The target is acyl carrier protein from Alphaproteobacteria.

Target sequence: MTDGEALYNITSIVRDQLDDEAIVLDMDTVATSVEGWDSLSHVRIMIAVEEEFGVKFRTSEIAGLKNVGDLVRLVKNRD

Starting nanobody, numbered sequentially along the chain: QVQLQESGGGSVQPGGSLTLSCAASGYDIILVITGWFRQAPGKENEGVAAIEFFRGKTTYADSVKGRFTISRDNAKDTVYLRMNSLKPEDTAIYYCASLVFDRERREFYDYWGQGTQVTVSS

Computed backbone of the complex, before any changes:
Amino acid sequence: MTDGEALYNITSIVRDQLDDEAIVLDMDTVATSVEGWDSLSHVRIMIAVEEEFGVKFRTSEIAGLKNVGDLVRLVKNRD
Amino acid sequence: QVQLQESGGGSVQPGGSLTLSCAASGYDIILVITGWFRQAPGKENEGVAAIEFFRGKTTYADSVKGRFTISRDNAKDTVYLRMNSLKPEDTAIYYCASLVFDRERREFYDYWGQGTQVTVSS
Repeated sequence: MTDGEALYNITSIVRDQLDDEAIVLDMDTVATSVEGWDSLSHVRIMIAVEEEFGVKFRTSEIAGLKNVGDLVRLVKNRD
Repeated sequence: QVQLQESGGGSVQPGGSLTLSCAASGYDIILVITGWFRQAPGKENEGVAAIEFFRGKTTYADSVKGRFTISRDNAKDTVYLRMNSLKPEDTAIYYCASLVFDRERREFYDYWGQGTQVTVSS
């Protein structure tokens, strides 16, 4: 799975969770810069990513996420 | 089950300082939004300060702005309230409260501590 493939799927998840189909993400996008991406939606987004990729994050990984590229790396390093 | 434990309360003279701590214990949890509330005898419960985990945004009641600072230590699931320039009007029982995500149950729950007394008197 490539960075681009993971990024595409993550973008779809974020758009769905935030109900905003106009969202565009890249590897450097800071999660806190995205409108609607707050503490509650962050938890929902991370859980939806776990379900889509069949992975389980540590609570420290959920709490410490800074940018989308970090999330792409987290899902790729699991399987 | 999550437990919140307040500490750091006590008695001080007007103008003094105290730091309250709220330590969370629980399995596989995230403190999503954590705050401090206070209740003086004969008065309504009021929100004092809150901090959320993702952006680190803080909010304060007007009555404490510039005097109180809320902060968190993400590594220890602990939230602090540093109280400076204390006034007799700050005398109250201070409660920690948190909206917590329970990862195992995949649900959000509200938890409250048992309270710690702060007394400001000359």

Every structure and outcome here reflects a computed view of the interface, and none comes from a lab measurement.

Trial 1 made I30K and F54L in the binder, and predicted affinity weakened. In CDR1, Ile30 had rested on the target's Thr59 and Ile62, whereas lysine lay along Val43, Ile47 and Ile62 and formed a salt bridge with Glu50. In CDR2, leucine lost Phe54's contacts with target Ala31 and Trp37 and its backbone hydrogen bond to Ser39. Either substitution could have been responsible.

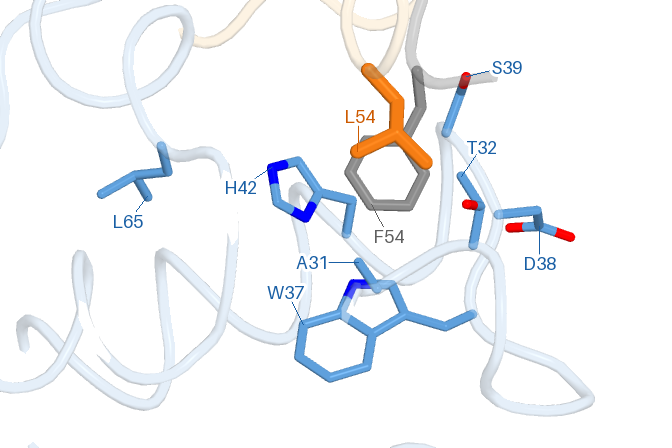
F54L beside target Ala31, Trp37, Ser39 and His42, with the old side chain gray, the new one orange and target residues blue. Here and below, any dashes link polar atoms that lie close in one sampled model; a bond that most other predictions lack is treated as absent in the text.

Trial 2 combined E52S and F108Y, which according to the prediction made the binder far worse at holding the target. Glu52 in CDR2 had hydrogen-bonded to target Ser39, and Phe108 in CDR3 had covered Leu40 and Val43. The variant had no reliable pose, so contacts could not explain the drop.

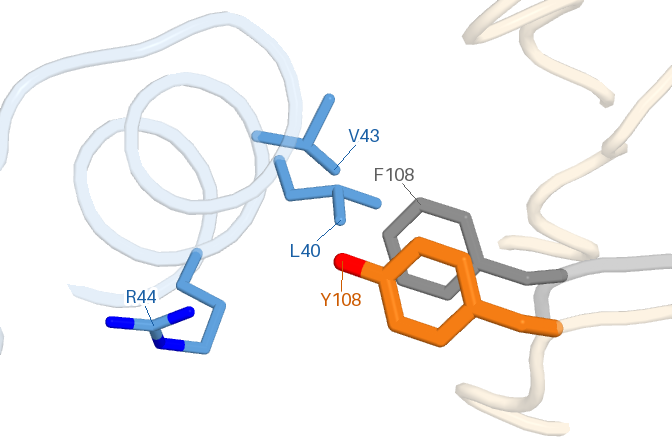
F108Y with target Leu40, Val43 and Arg44.

Trial 3 paired F54H with F101E, and the modeled binding loosened sharply. Again no dependable pose emerged. Phe101 in CDR3 had sat on the target's Val43 and Ile47, a greasy surface where a carboxylate would probably be costly, though the histidine may also have contributed.

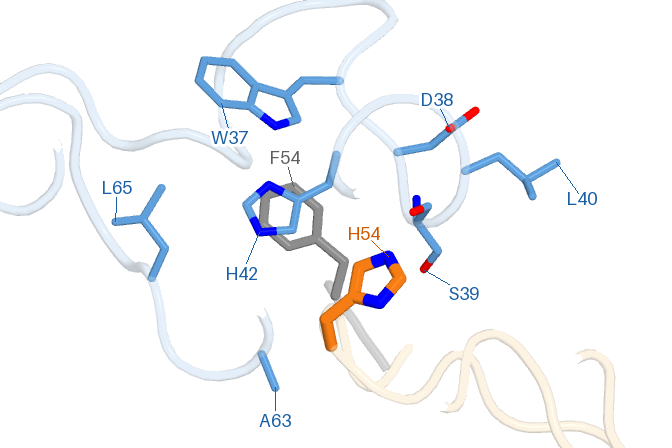
F54H laid onto the earlier design's pose, near target Asp38, Ser39 and His42.

Trial 4 tested R103F, and predicted affinity roughly matched the baseline. Arg103 in CDR3 had formed a salt bridge with target Glu50 and a hydrogen bond to the Phe57 backbone, but sat near the like-charged Lys56. Phenylalanine leaned on Thr59 and Ile62 instead, and binder Arg106 lost its salt bridge to Glu51. Nonpolar packing and relief from repulsion may have offset those losses.

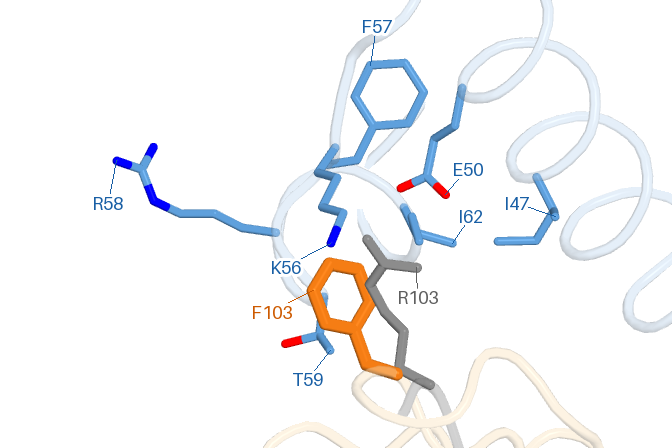
R103F among target Glu50, Lys56, Phe57, Thr59 and Ile62.

Trial 5 introduced D28Y and I29L, which lowered the expected affinity. Both original CDR1 residues had only grazed target Thr59, and neither replacement made a lasting contact. Such small changes at the interface did not explain the result.

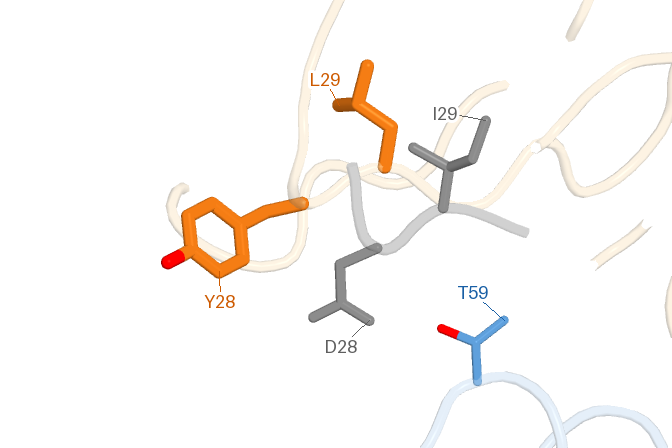
D28Y and I29L with target Thr59.

Trial 6 tried I30Y, and the prediction had the binder holding the target less well. Tyrosine left target Thr59, kept Ile62, reached Val43 and Ile47, and hydrogen-bonded to Glu50. Meanwhile, binder Phe53 came away from His42 and Val43. Lysine here had also cost Phe53 its Val43 contact, so longer side chains may have crowded that neighbor.

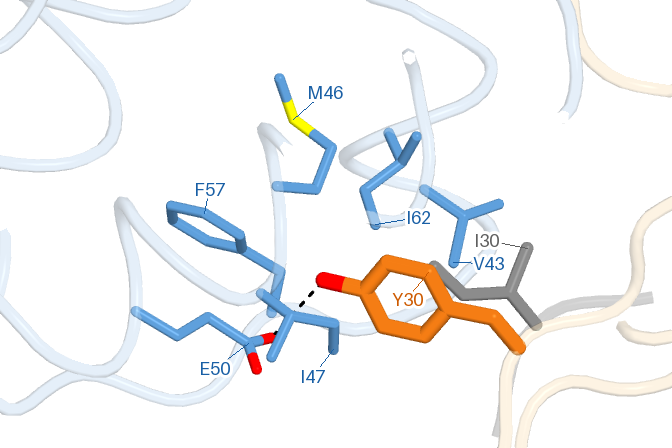
I30Y near target Val43, Ile47, Glu50 and Ile62, with the old binder laid onto the new pose.

Trial 7 made R55I and L99N, and the modeled complex suggested little change in binding. Arg55 in CDR2 had hydrogen-bonded to the target backbone at Thr32, Val34 and Trp37, while isoleucine only rested on Thr32. Position 99 in CDR3 brushed Leu40 either way. The arginine's hydrogen bonds therefore looked dispensable.

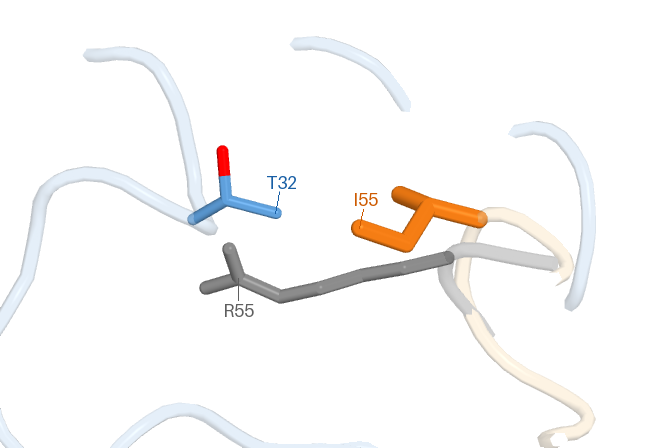
R55I beside target Thr32, with the old binder laid onto the new pose.

Trial 8 brought in E52R and F108W, and predicted affinity fell below the baseline. The residue bonding to target Ser39 had its charge reversed, and the ring over Leu40 and Val43 grew larger. Without a trustworthy pose, neither effect could be traced.

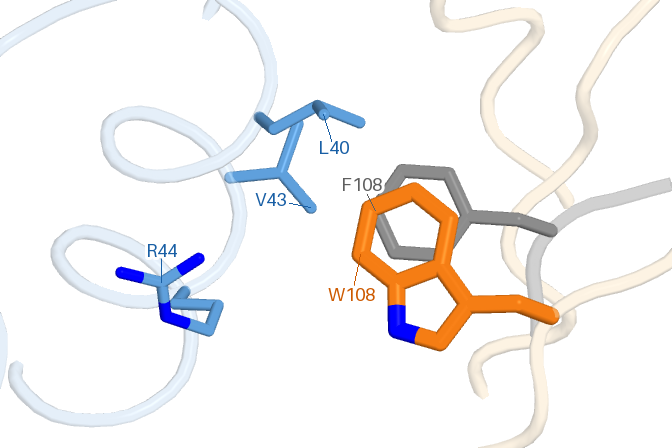
F108W with target Leu40, Val43 and Arg44.

Trial 9 tested R55P, which improved predicted affinity and became the baseline. Like isoleucine, proline kept the contact with target Thr32 and gave up the hydrogen bonds. Binder Phe54 exchanged Trp37 for Leu65, and Val32 gained a backbone hydrogen bond to Ser39 as Glu52 lost its own bond there. Proline restricts the backbone, so it may have held CDR2 in a favorable shape.

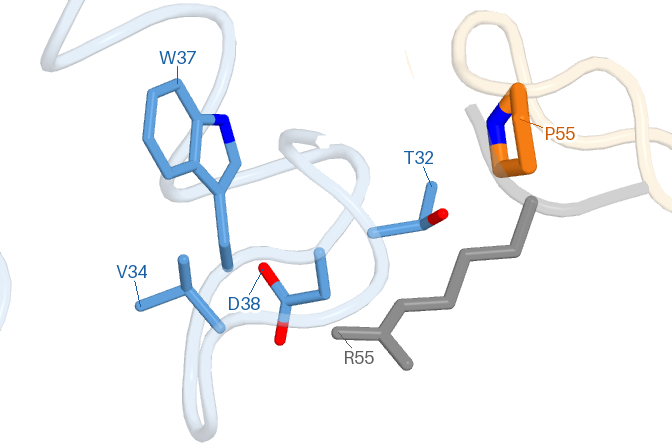
R55P near target Thr32, Val34 and Trp37.

Trial 10 made F54L alone, leaving the binder worse at holding the target in the prediction. Phe54 had spanned target Ala31, Thr32, His42 and Leu65, whereas leucine settled on Asp38, Ser39 and His42. Binder Pro55 also lost touch with Thr32. With these neighbors, the smaller side chain apparently did not make up for the ring's reach.

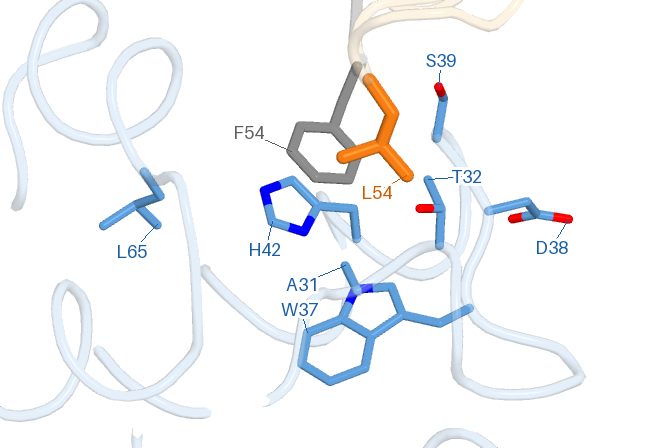
F54L among target Ala31, Thr32, Asp38, Ser39, His42 and Leu65.

Trial 11 combined F54D and F101L, and the modeled binding became much looser. Leu101 still covered target Val43 and Ile47, but Asp54 only skimmed Ser39, His42 and Ala63. That made the aspartate the likelier cause, as a short, charged group replacing a broad nonpolar one, although the pair was not separated.

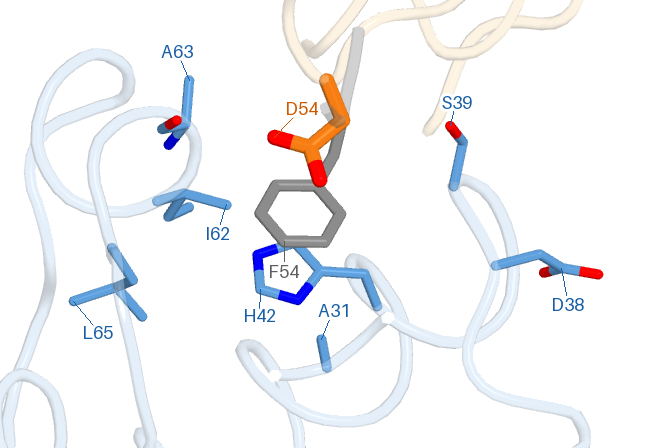
F54D near target Ser39, His42 and Ala63.

Trial 12 paired I29V with R106K, and expected affinity stayed about level with the baseline. Position 29 had no persistent target contact before or after. In CDR3, lysine preserved Arg106's salt bridge to target Glu51, suggesting that either positive side chain could serve.

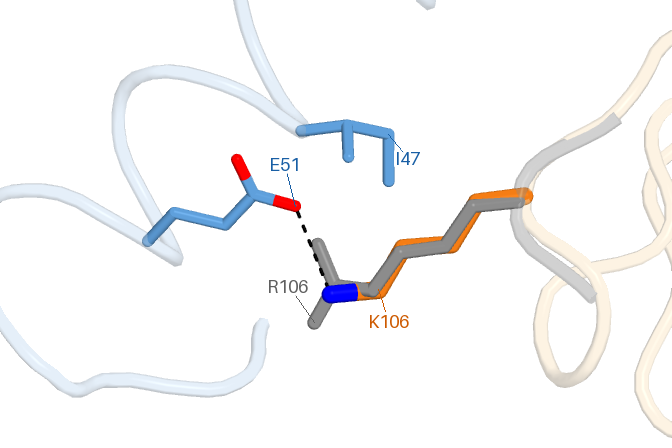
R106K with target Ile47 and Glu51.

Trial 13 tried F108Y alone, which weakened predicted affinity. Phe108 had lain across target Leu40, Val43 and Arg44, and tyrosine retained only Leu40. The added hydroxyl probably kept the ring from seating against this helix.

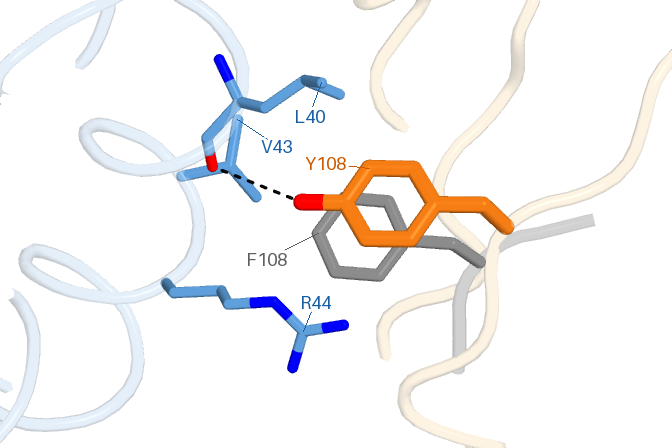
F108Y beside target Leu40, Val43 and Arg44.

Trial 14 introduced F53V and Y109R. According to the prediction, the binder held the target better, and both were carried forward. Phe53 had touched target Val43, Thr59, Ile62 and Ala63, while valine kept only Ala63. Elsewhere, binder Glu52 regained its bond to Ser39 as Val32 lost its own, Leu99 met Leu40, and Arg103 met Ile47. Position 109 made no steady contact in either form. Less bulk may have let the loops resettle, or the added positive charge may have suited this acidic target.

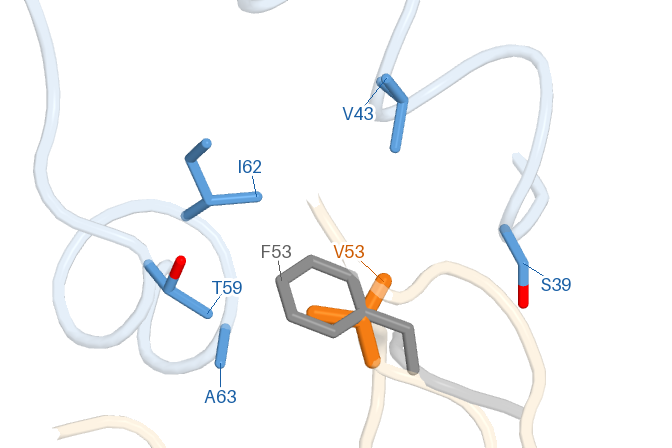
F53V among target Val43, Thr59, Ile62 and Ala63.

Trial 15 made I29F and F101Y, with modeled binding essentially unchanged. Tyr101 covered target Val43 and Ile47 as phenylalanine had, and Phe29 found no stable partner. Binder Glu52 and Phe54 lost their hydrogen bonds to Ser39, while Ile30 picked up Ile47. Position 101 seemed to tolerate a hydroxyl better than position 108.

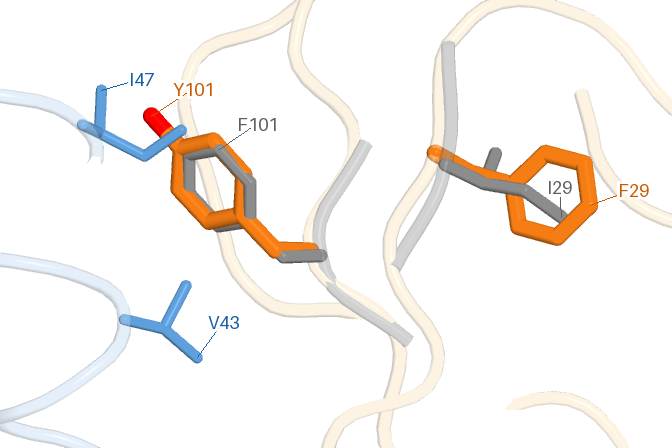
F101Y and I29F with target Val43 and Ile47.

Trial 16 tested E52H with F54S, and predicted affinity decreased. Both positions still hydrogen-bonded to target Ser39, but His52 no longer packed against it, and Ser54 lost Ala31, Thr32 and Leu65. Keeping the hydrogen bonds was apparently not enough once that packing was gone.

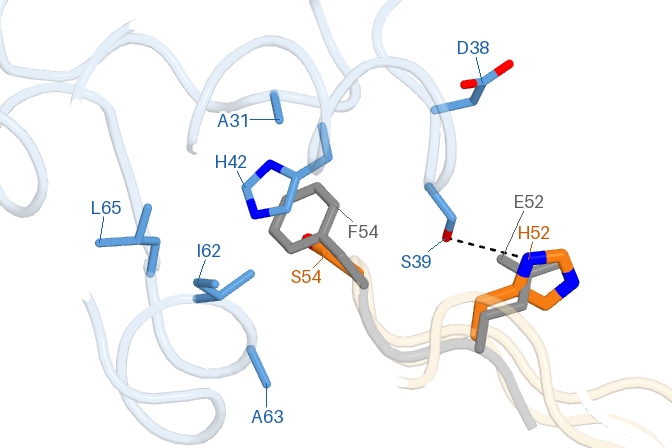
F54S and E52H near target Ala31, Ser39, His42 and Leu65.

Trial 17 combined V53I and F54L, which raised predicted affinity and gave a new baseline. Where valine had touched only target Ala63, Ile53 also reached Ser39, Val43 and Ile62. Leu54 again traded Ala31, Thr32 and Leu65 for Asp38 and Ser39, keeping His42. Since F54L alone had lowered the prediction beside Phe53, the two positions plausibly worked as a pair, though V53I was never tested by itself.

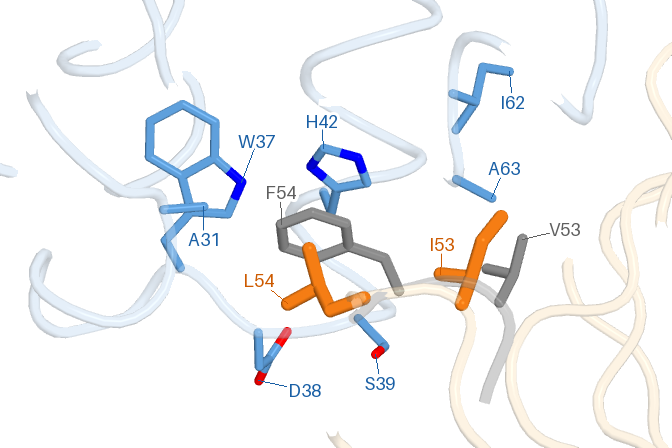
F54L and V53I with target Asp38, Ser39, His42, Ile62 and Ala63.

Trial 18 tried L54R, and the binder was predicted to hold the target less well. Arginine kept leucine's contacts with target Asp38, Ser39 and His42 and added a hydrogen bond to the Trp37 backbone. The contacts did not explain the decline, though partly burying a charge may have cost more than the bond returned.

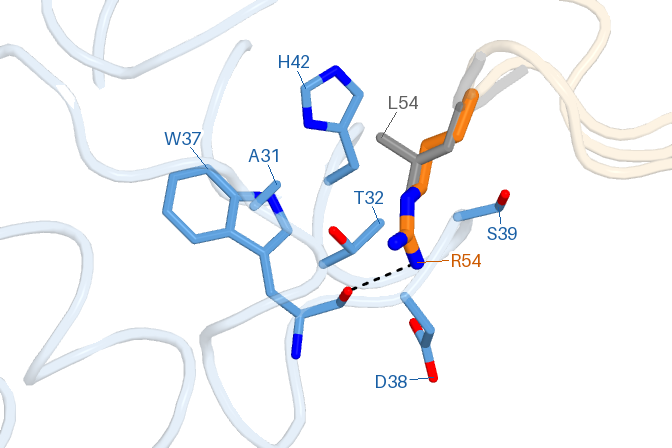
L54R beside target Trp37, Asp38, Ser39 and His42.

Trial 19 made V32Y and F108V, and the modeled complex suggested far looser binding. Tyr32 in CDR1 touched the same target residues as valine: Ser39, Leu40 and Val43. Val108, however, lost Val43 and Arg44 and only grazed Leu40, which binder Leu99 also left. Uncovering this patch was the likelier cause, although crowding by the tyrosine could not be excluded.

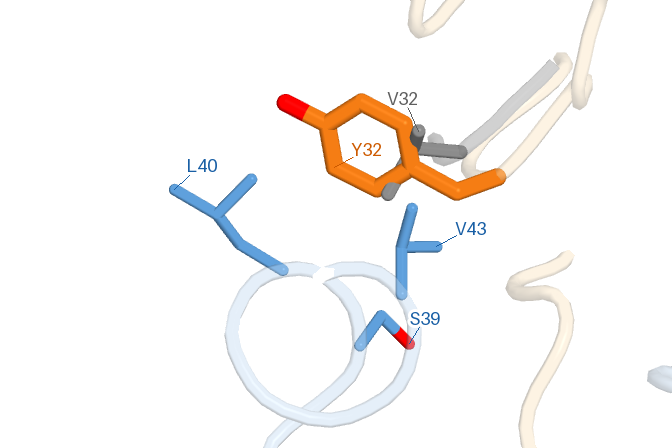
V32Y against target Ser39, Leu40 and Val43.

The best design overall came from trial 17, carrying F53I, F54L, R55P and Y109R relative to the start. Its predicted binding was far better than the starting nanobody's, and its interface was modeled with confidence.

Final sequence: QVQLQESGGGSVQPGGSLTLSCAASGYDIILVITGWFRQAPGKENEGVAAIEILPGKTTYADSVKGRFTISRDNAKDTVYLRMNSLKPEDTAIYYCASLVFDRERREFRDYWGQGTQVTVSS

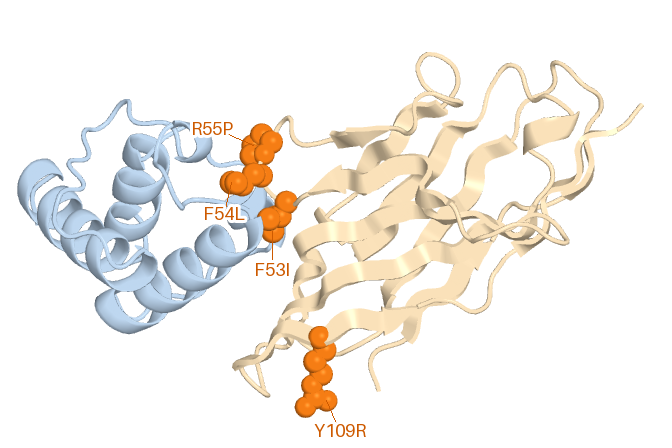
The whole final complex, with the target pale blue, the binder pale orange and side chains that differ from the start as orange spheres.

For this target, the predictions favor nonpolar cover over the helical face bearing Leu40, Val43 and Ile47. That came from binder Ile30, Val32, Leu99, an aromatic ring at 101 and especially Phe108. In CDR2, they favor Ile53 with Leu54, reaching target Ser39, His42, Ile62 and Ala63, followed by Pro55, with Glu52 bonding to Ser39. At the edge, binder Arg103 and a positive residue at 106 paired with target Glu50 and Glu51, and Asp28 with Lys56, although the first two bridges could be traded for packing. The predictions argue against longer side chains at binder position 30, polar or charged ones at 54, and replacing Phe108. An extra hydrogen bond or salt bridge was no guarantee of better predicted binding.